A phenylalanine, one of an adjacent pair in a loop, was the most distinctive residue of the target site, whose strands mixed hydrophobic and charged side chains. The target was an RNA-binding protein from Desulfobulbaceae bacterium A2, and the binder was an antibody Fv. All structures and binding outcomes here were computed rather than measured.

Target sequence: MCQIRVVLEEDGKQTTVMEQVTGLEVARDGVRLSTFFEAPLILPAVRISRIDFLAGTVVLTGEHADATTS

Starting Fv: VH: EVQLQESGPSLVKPSQTLSLTCSVTGVSITSRFLNWIRKFPGNKFEYMGYIFSKRLKYYNPSLKSRISFTRDTSKNQFYLKLNSVTTEDTATYYCAIGSLPIWGAGTTVTVSS VL: DVVMTQSPVSLPVSLGDQASISCRSSQSLLDSQGNNHLHWFLQKPGQSPKLLIYKASNRASGVPDRFSGSGSGTDFTFKISRVEAEDLGVYFCFQLYELPVTFGGGTKLEIK

Predicted complex (target, then binder):
């Protein structure tokens, strides 16, 4: 049940953002992740790319916004 | 043990750019949220934002286009630039790592003519 | 932005007294899973901030059980059951429900 891992995919590489995620809320400007043991984490400007239910992995990617050009 | 140390100038003149470095030991900055927070006189904290990667960053809208964050994973350091400072930017600046974070000791920056 | 209102500003106590600090938010910090995204930290003079309570009521690792937190939604309380000399400093609440992270104005705990 509590074995979901969330990763960020950039340039073909995956980086683990959070393990043992219990909740993911899609918000207007990103996602909010929750676990049993740590504070929630707010991730702006990302979207869900895919979910692998067998692996228990949610893959996030950045939205193509110009907010971080500098 | 994880330790963070802020470094940079203690005095900056108005209209200049404030540049600070956070040096991290005890943990790699790769795959971690790297935060900047400042504390104004009078115990007022302001969250400045975070960097996680080149493409995943957050900047407080109150700082708009004046602020930018970068990092160097080979040096295990991350950086703050704040452009066009005024006396209202006088504060103690903290770096922090993680989501409920481990804080650095802070560095006091005074903006004065 | 979420406004965090903390009271009192200063809390003089005698050692061994109970201390109680209030924190109120301009909007609910309760998520759909029933978690309150309200946290408490202490900054002692000359030291880095240290987390004490997360998600309203959970003690951080290594925090003595004389520290506690309670509340839900918009109204939260932090308590020290028996104040010790090492507890002196400025206590802050902060919310991590919505960016930007915002902080209460602090409560200075000091000896009478």

Numbering runs sequentially along each chain. Each design was built on the reference, the best sequence so far, and compared with it.

## Design 1

Heavy-chain S31Y+L56P and light-chain E98V altered CDR-H1, H2 and L3. The starting Fv had no reliable placement on the target, so its contacts were unknown. The mutations likely disfavored complex formation and were dropped. The variant could not be placed either, leaving no structural explanation.

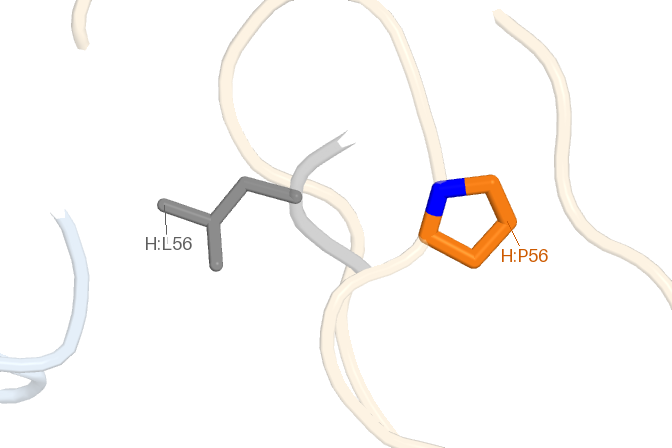
Heavy-chain L56P, with the old binder laid onto the new pose and no target residue near enough to draw; close-ups show old side chains gray, new ones orange and target residues blue. Throughout, dashed lines are the polar contacts of just the one model drawn; the text follows the consensus of the predictions, so the two can differ.

## Design 2

Heavy-chain S53R+K57R+L100P put arginines into CDR-H2 and a proline into CDR-H3, at positions without known partners. After these mutations, the binder was predicted to bind more loosely. Its position remained uncertain, and the reference stood.

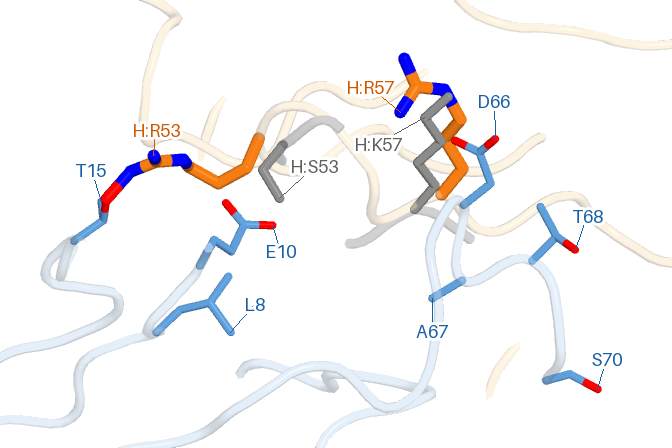
Heavy-chain S53R+K57R with target L8, E10, T15 and A67.

## Design 3

Heavy-chain F52G and light-chain Y97N+L99R replaced large side chains in CDR-H2 and L3, again without known contacts. The substitutions were predicted to reduce affinity and were discarded. They stripped away hydrophobic surface, but no dependable model showed whether that was the cause.

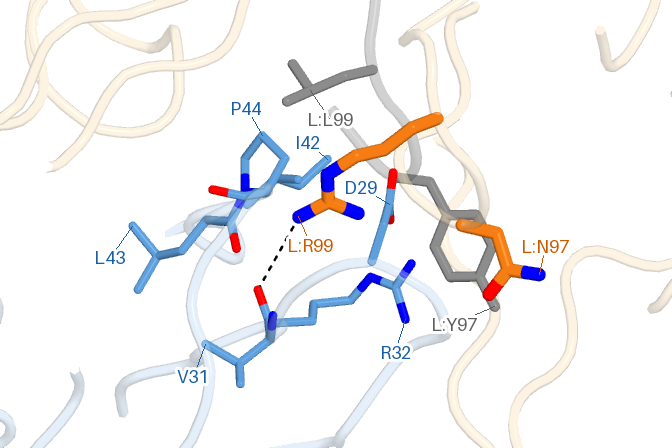
Light-chain Y97N+L99R with target R32, I42, L43 and P44.

## Design 4

Heavy-chain S99I and light-chain D31W+K55Y exchanged polar residues in CDR-H3, L1 and L2, their partners unknown, for greasier ones. This likely disfavored complex formation and was not kept. The added hydrophobic bulk produced no settled binding mode.

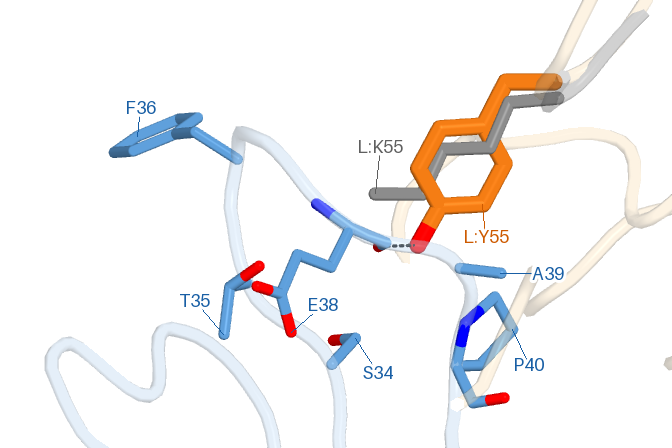
Light-chain K55Y with target T35, F36, E38 and P40.

## Design 5

Heavy-chain S53T+L56Y in CDR-H2 came with light-chain Q33L in CDR-L1. The old residues had no assignable contacts. After these mutations, the binder was expected to bind tighter, and it became the reference.

A credible complex now emerged. Heavy-chain T53 hydrogen-bonded to target E10 and rested against T15. Heavy-chain Y56 lay on target L8 and V46 and hydrogen-bonded to the backbone of P44, while light-chain L33 met target G23. Threonine and tyrosine each pair a hydroxyl with nonpolar surface, which plausibly suited these partly polar, partly greasy strands. No mutation could be credited alone.

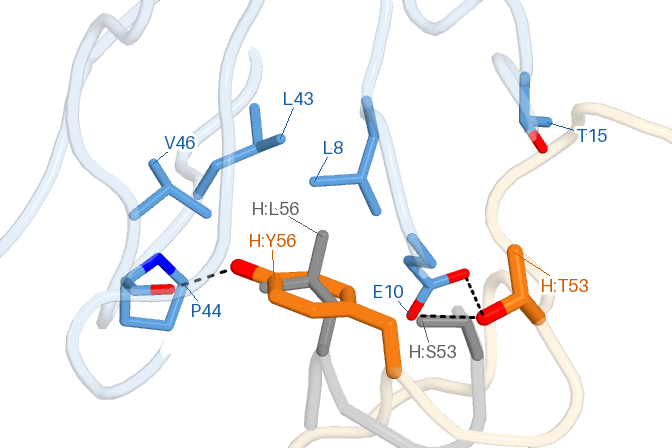
Heavy-chain S53T+L56Y with target L8, E10, T15, P44 and V46.

## Design 6

This design combined heavy-chain T53N+S99T with light-chain Y97H. Heavy-chain T53 had engaged target E10 and T15, and heavy-chain S99 had hydrogen-bonded to the backbone of target A39. Light-chain Y97, in CDR-L3, had leaned on target R32 and bonded to it through its own backbone.

The substitutions were predicted to reduce affinity sharply and were dropped. No trustworthy pose remained. Losing the threonine methyl or the tyrosine's broad ring might have mattered, but the effects were inseparable.

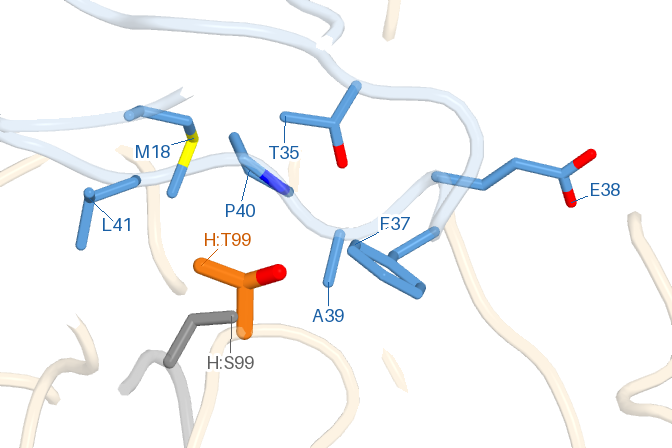
Heavy-chain S99T with target E38, A39, P40 and L41.

## Design 7

Heavy-chain Y50D+F52I+Y56V replaced aromatic residues in CDR-H2. Y50 had hydrogen-bonded to the backbone of target I42, F52 had covered target L8, T15 and V17, and Y56 had reached target L8, P44 and V46.

The mutations likely disfavored complex formation strongly, and the reference stood. The Fv lost its defined placement, perhaps because shorter side chains could neither cover the hydrophobic patch nor reach the target backbone.

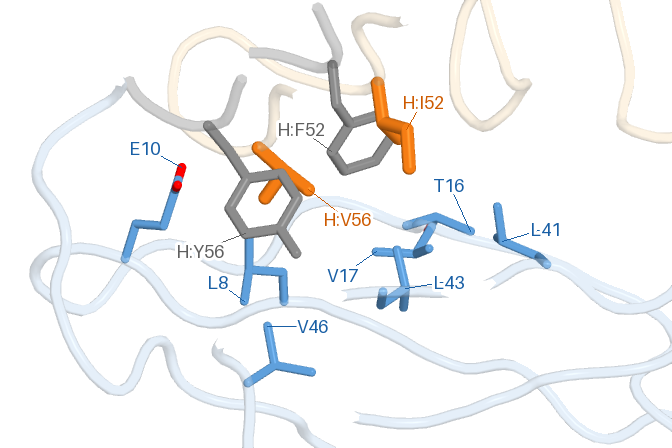
Heavy-chain F52I+Y56V with target L8, V17, L43 and V46.

## Design 8

Heavy-chain F33Y+Y56F and light-chain K55L came next. Heavy-chain F33, in CDR-H1, had nestled among target V17, L41 and L43, and heavy-chain Y56 had bonded to the backbone of target P44. Light-chain K55 had bonded to the backbone of target T35 and touched P40.

After these mutations, the binder was predicted to bind far more loosely, and they were discarded. No clear pose survived. Possibly the design had added a hydroxyl in greasy surroundings while removing polar groups that had partners.

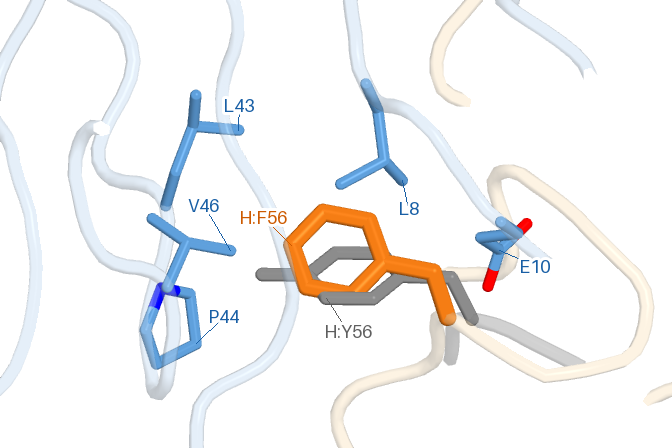
Heavy-chain Y56F with target L8, L43, P44 and V46.

## Design 9

Heavy-chain F33L+T53N was joined by light-chain E98M. Heavy-chain F33 had contacted target V17, L41 and L43, heavy-chain T53 had held target E10 and T15, and light-chain E98 had only grazed target I42.

The substitutions were predicted to reduce affinity greatly and were not kept. The complex could not be modelled reliably. Heavy-chain T53N had now featured in two steep declines, which cast suspicion on it, although leucine might also have underfilled the phenylalanine's space.

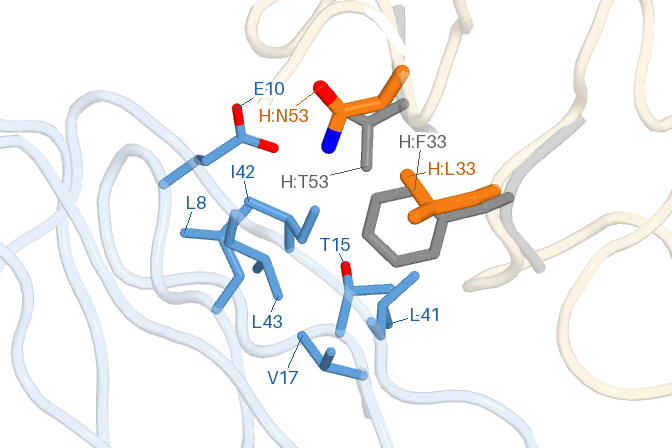
Heavy-chain F33L+T53N, laid onto the earlier design's pose, with target E10, T15, V17, L41 and L43.

## Design 10

Heavy-chain S99T was paired with light-chain S32G+H37N in CDR-L1. Heavy-chain S99 had touched target A39 and bonded to its backbone. Light-chain S32 had bonded to target E25 through both side chain and backbone, and light-chain H37 had contacted target R32 and P40. The mutations likely favored complex formation strongly, and this design became the reference.

Heavy-chain T99 gave up the hydrogen bond but touched target L41 as well as A39. Light-chain G32 kept the backbone bond to target E25, and light-chain N37 retained target P40. Elsewhere, light-chain L33 spread onto target L24 and E25, and heavy-chain Y56 reached target A67. Some contacts lapsed, including the bond from heavy-chain Y50 to target I42.

Better nonpolar fit, perhaps helped by a more flexible CDR-L1, may have outweighed the lost bonds. Heavy-chain S99T had also appeared in design 6, so its own contribution remained uncertain.

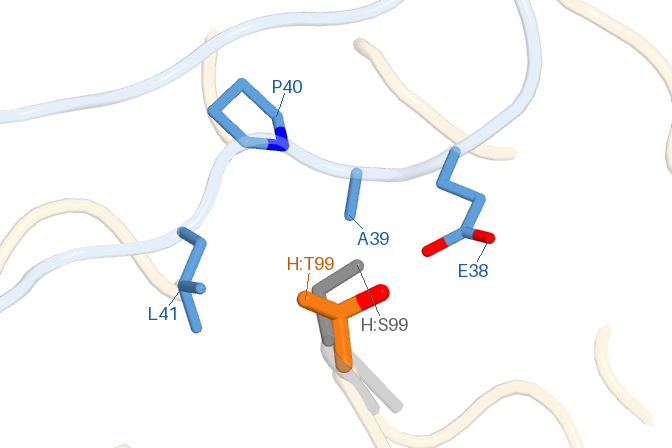
Heavy-chain S99T with target E38, A39, P40 and L41.

## Design 11

Heavy-chain Y56E accompanied light-chain G32H+Y54A. Heavy-chain Y56 had spanned target L8, L43, V46 and A67 and bonded to P44, while light-chain G32 had bonded to target E25. Light-chain Y54, a framework residue, had lain along target F37 and E38 and bonded to the backbone of F36.

After these mutations, the binder was expected to bind much more loosely, and the reference stood. Heavy-chain E56 touched only target L8, and light-chain A54 had no lasting contact. Light-chain H32 kept the backbone bond and leaned on target E25. Despite some new contacts elsewhere, removing both tyrosines and setting a charge beside hydrophobic residues probably cost too much.

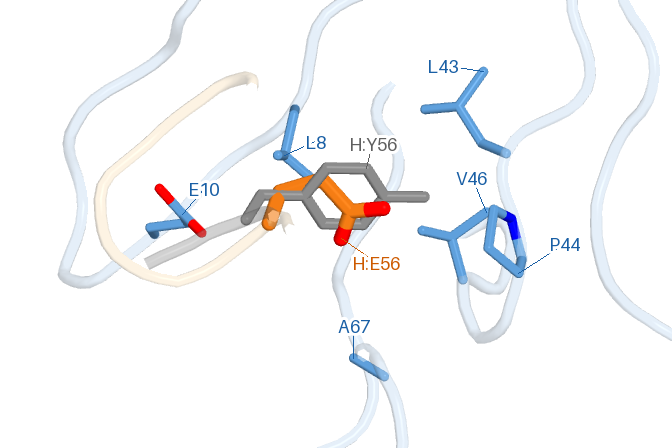
Heavy-chain Y56E with target L8, L43, P44, V46 and A67.

## Design 12

Heavy-chain Y56F and light-chain N35A+N37K altered the tyrosine bonded to target P44 and the CDR-L1 asparagines resting on target P40. The substitutions were predicted to reduce affinity substantially and were dropped.

The pose became uncertain. As in design 8, the tyrosine's missing hydroxyl was a plausible cause, but so was a poorer fit around target P40.

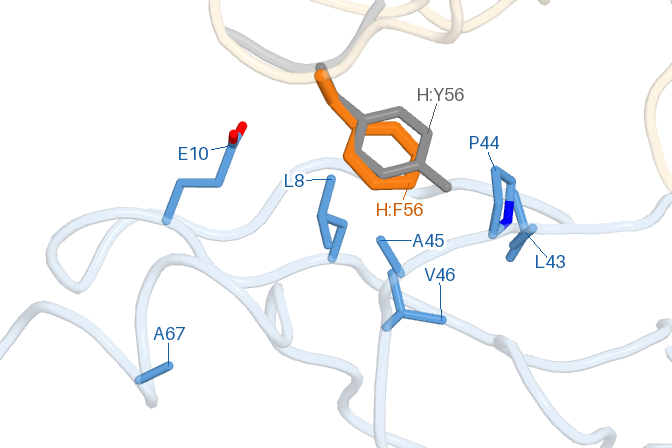
Heavy-chain Y56F with target L8, L43, P44, V46 and A67.

## Design 13

Heavy-chain P101T changed a CDR-H3 residue with no persistent target contact. It likely favored complex formation and was carried into the reference. The threonine made no lasting contact either, so contacts did not explain the gain. Removing proline's constraint may have let the loop settle better.

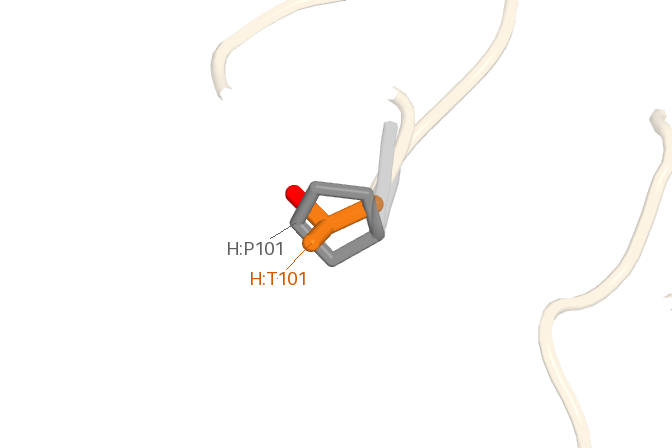
Heavy-chain P101T, with no target residue near enough to draw.

## Design 14

Light-chain L33P replaced the leucine lying across target G23, L24 and E25. After this mutation, the binder was predicted to bind more loosely, and the leucine stayed. Proline touched only target E25, and light-chain Y54 lost its bond to target F36. The compact, rigid ring probably could not cover the strand as leucine had.

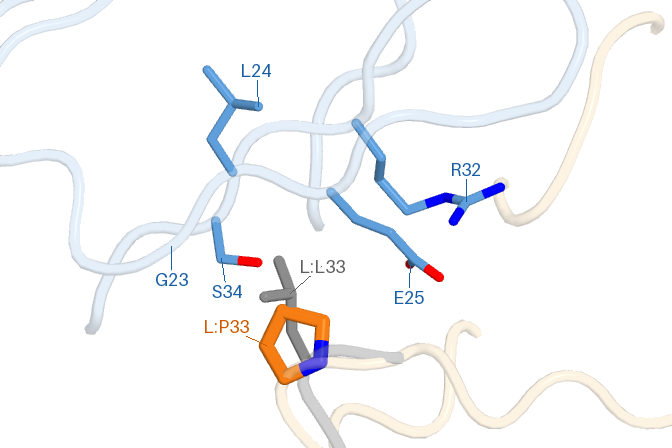
Light-chain L33P with target G23, L24 and E25.

## Design 15

Light-chain Y97P replaced the tyrosine that lay against target R32 and bonded to it through the binder's backbone. The substitution was predicted to reduce affinity greatly and was discarded.

Proline touched target R32, P40, L41 and I42, and light-chain E98 gained a salt bridge to target R32. However, the backbone bond vanished, and light-chain N35 left target P40. Proline restricts the backbone and lacks an amide hydrogen, so it may have distorted CDR-L3. Broader contact did not mean better predicted binding.

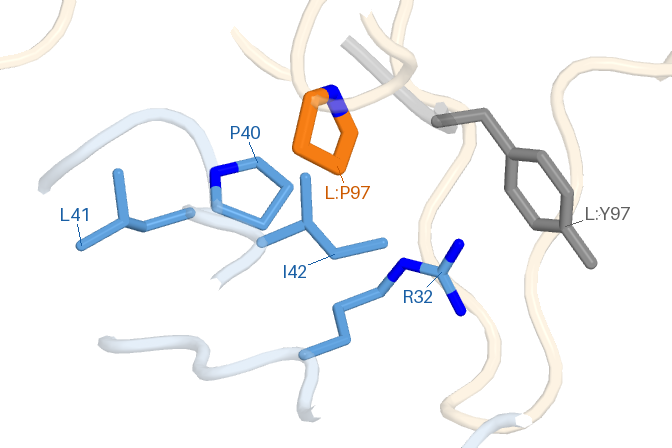
Light-chain Y97P with target R32, P40, L41 and I42.

## The resulting Fv

Design 13 was best overall, carrying heavy-chain S53T+L56Y+S99T+P101T and light-chain S32G+Q33L+H37N. It had a confidently modelled interface and was predicted to bind far better than the start.

Final Fv: VH: EVQLQESGPSLVKPSQTLSLTCSVTGVSITSRFLNWIRKFPGNKFEYMGYIFTKRYKYYNPSLKSRISFTRDTSKNQFYLKLNSVTTEDTATYYCAIGTLTIWGAGTTVTVSS VL: DVVMTQSPVSLPVSLGDQASISCRSSQSLLDGLGNNNLHWFLQKPGQSPKLLIYKASNRASGVPDRFSGSGSGTDFTFKISRVEAEDLGVYFCFQLYELPVTFGGGTKLEIK

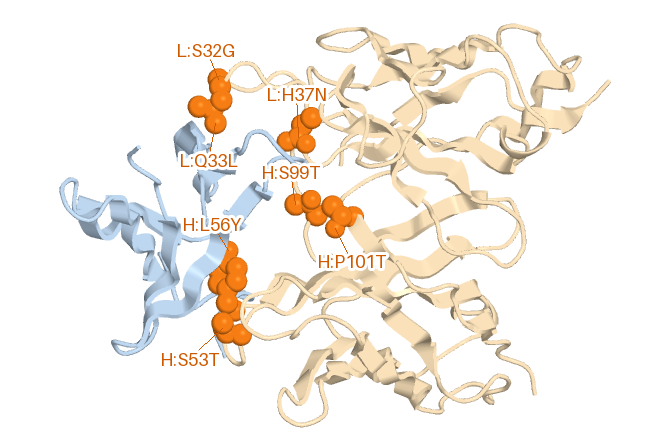
The final complex, with the target pale blue, the binder pale orange and side chains differing from the start as orange spheres.

The predictions favored aromatic cover for the target's hydrophobic strands: heavy-chain F33 on V17, L41 and L43, heavy-chain F52 on L8, T15 and V17, and heavy-chain Y56 on L8, L43 and V46, with a hydroxyl for the backbone of P44. Nearby, heavy-chain T53 bonded to target E10, heavy-chain R55 formed a salt bridge with target D11, and heavy-chain T99 fitted against target A39 and L41.

On the light chain, they favored Y54 and K55 for hydrogen bonds to the target's T35–P40 loop, and modest side chains, N35 and N37, against target P40. Light-chain G32 and L33 suited the target's G23–E25 strand, light-chain Y97 held target R32, and light-chain L99 covered target I42 and P44.

The clearest things to avoid were prolines at light-chain 33 and 97, each tested alone, while threonine was preferred over proline at heavy-chain 101. Shrinking the interface aromatics, putting charge on the hydrophobic patch and removing groups bonded to the target backbone by heavy-chain Y56 or light-chain Y54 and K55 also appeared unfavorable, though that evidence came only from combined mutations.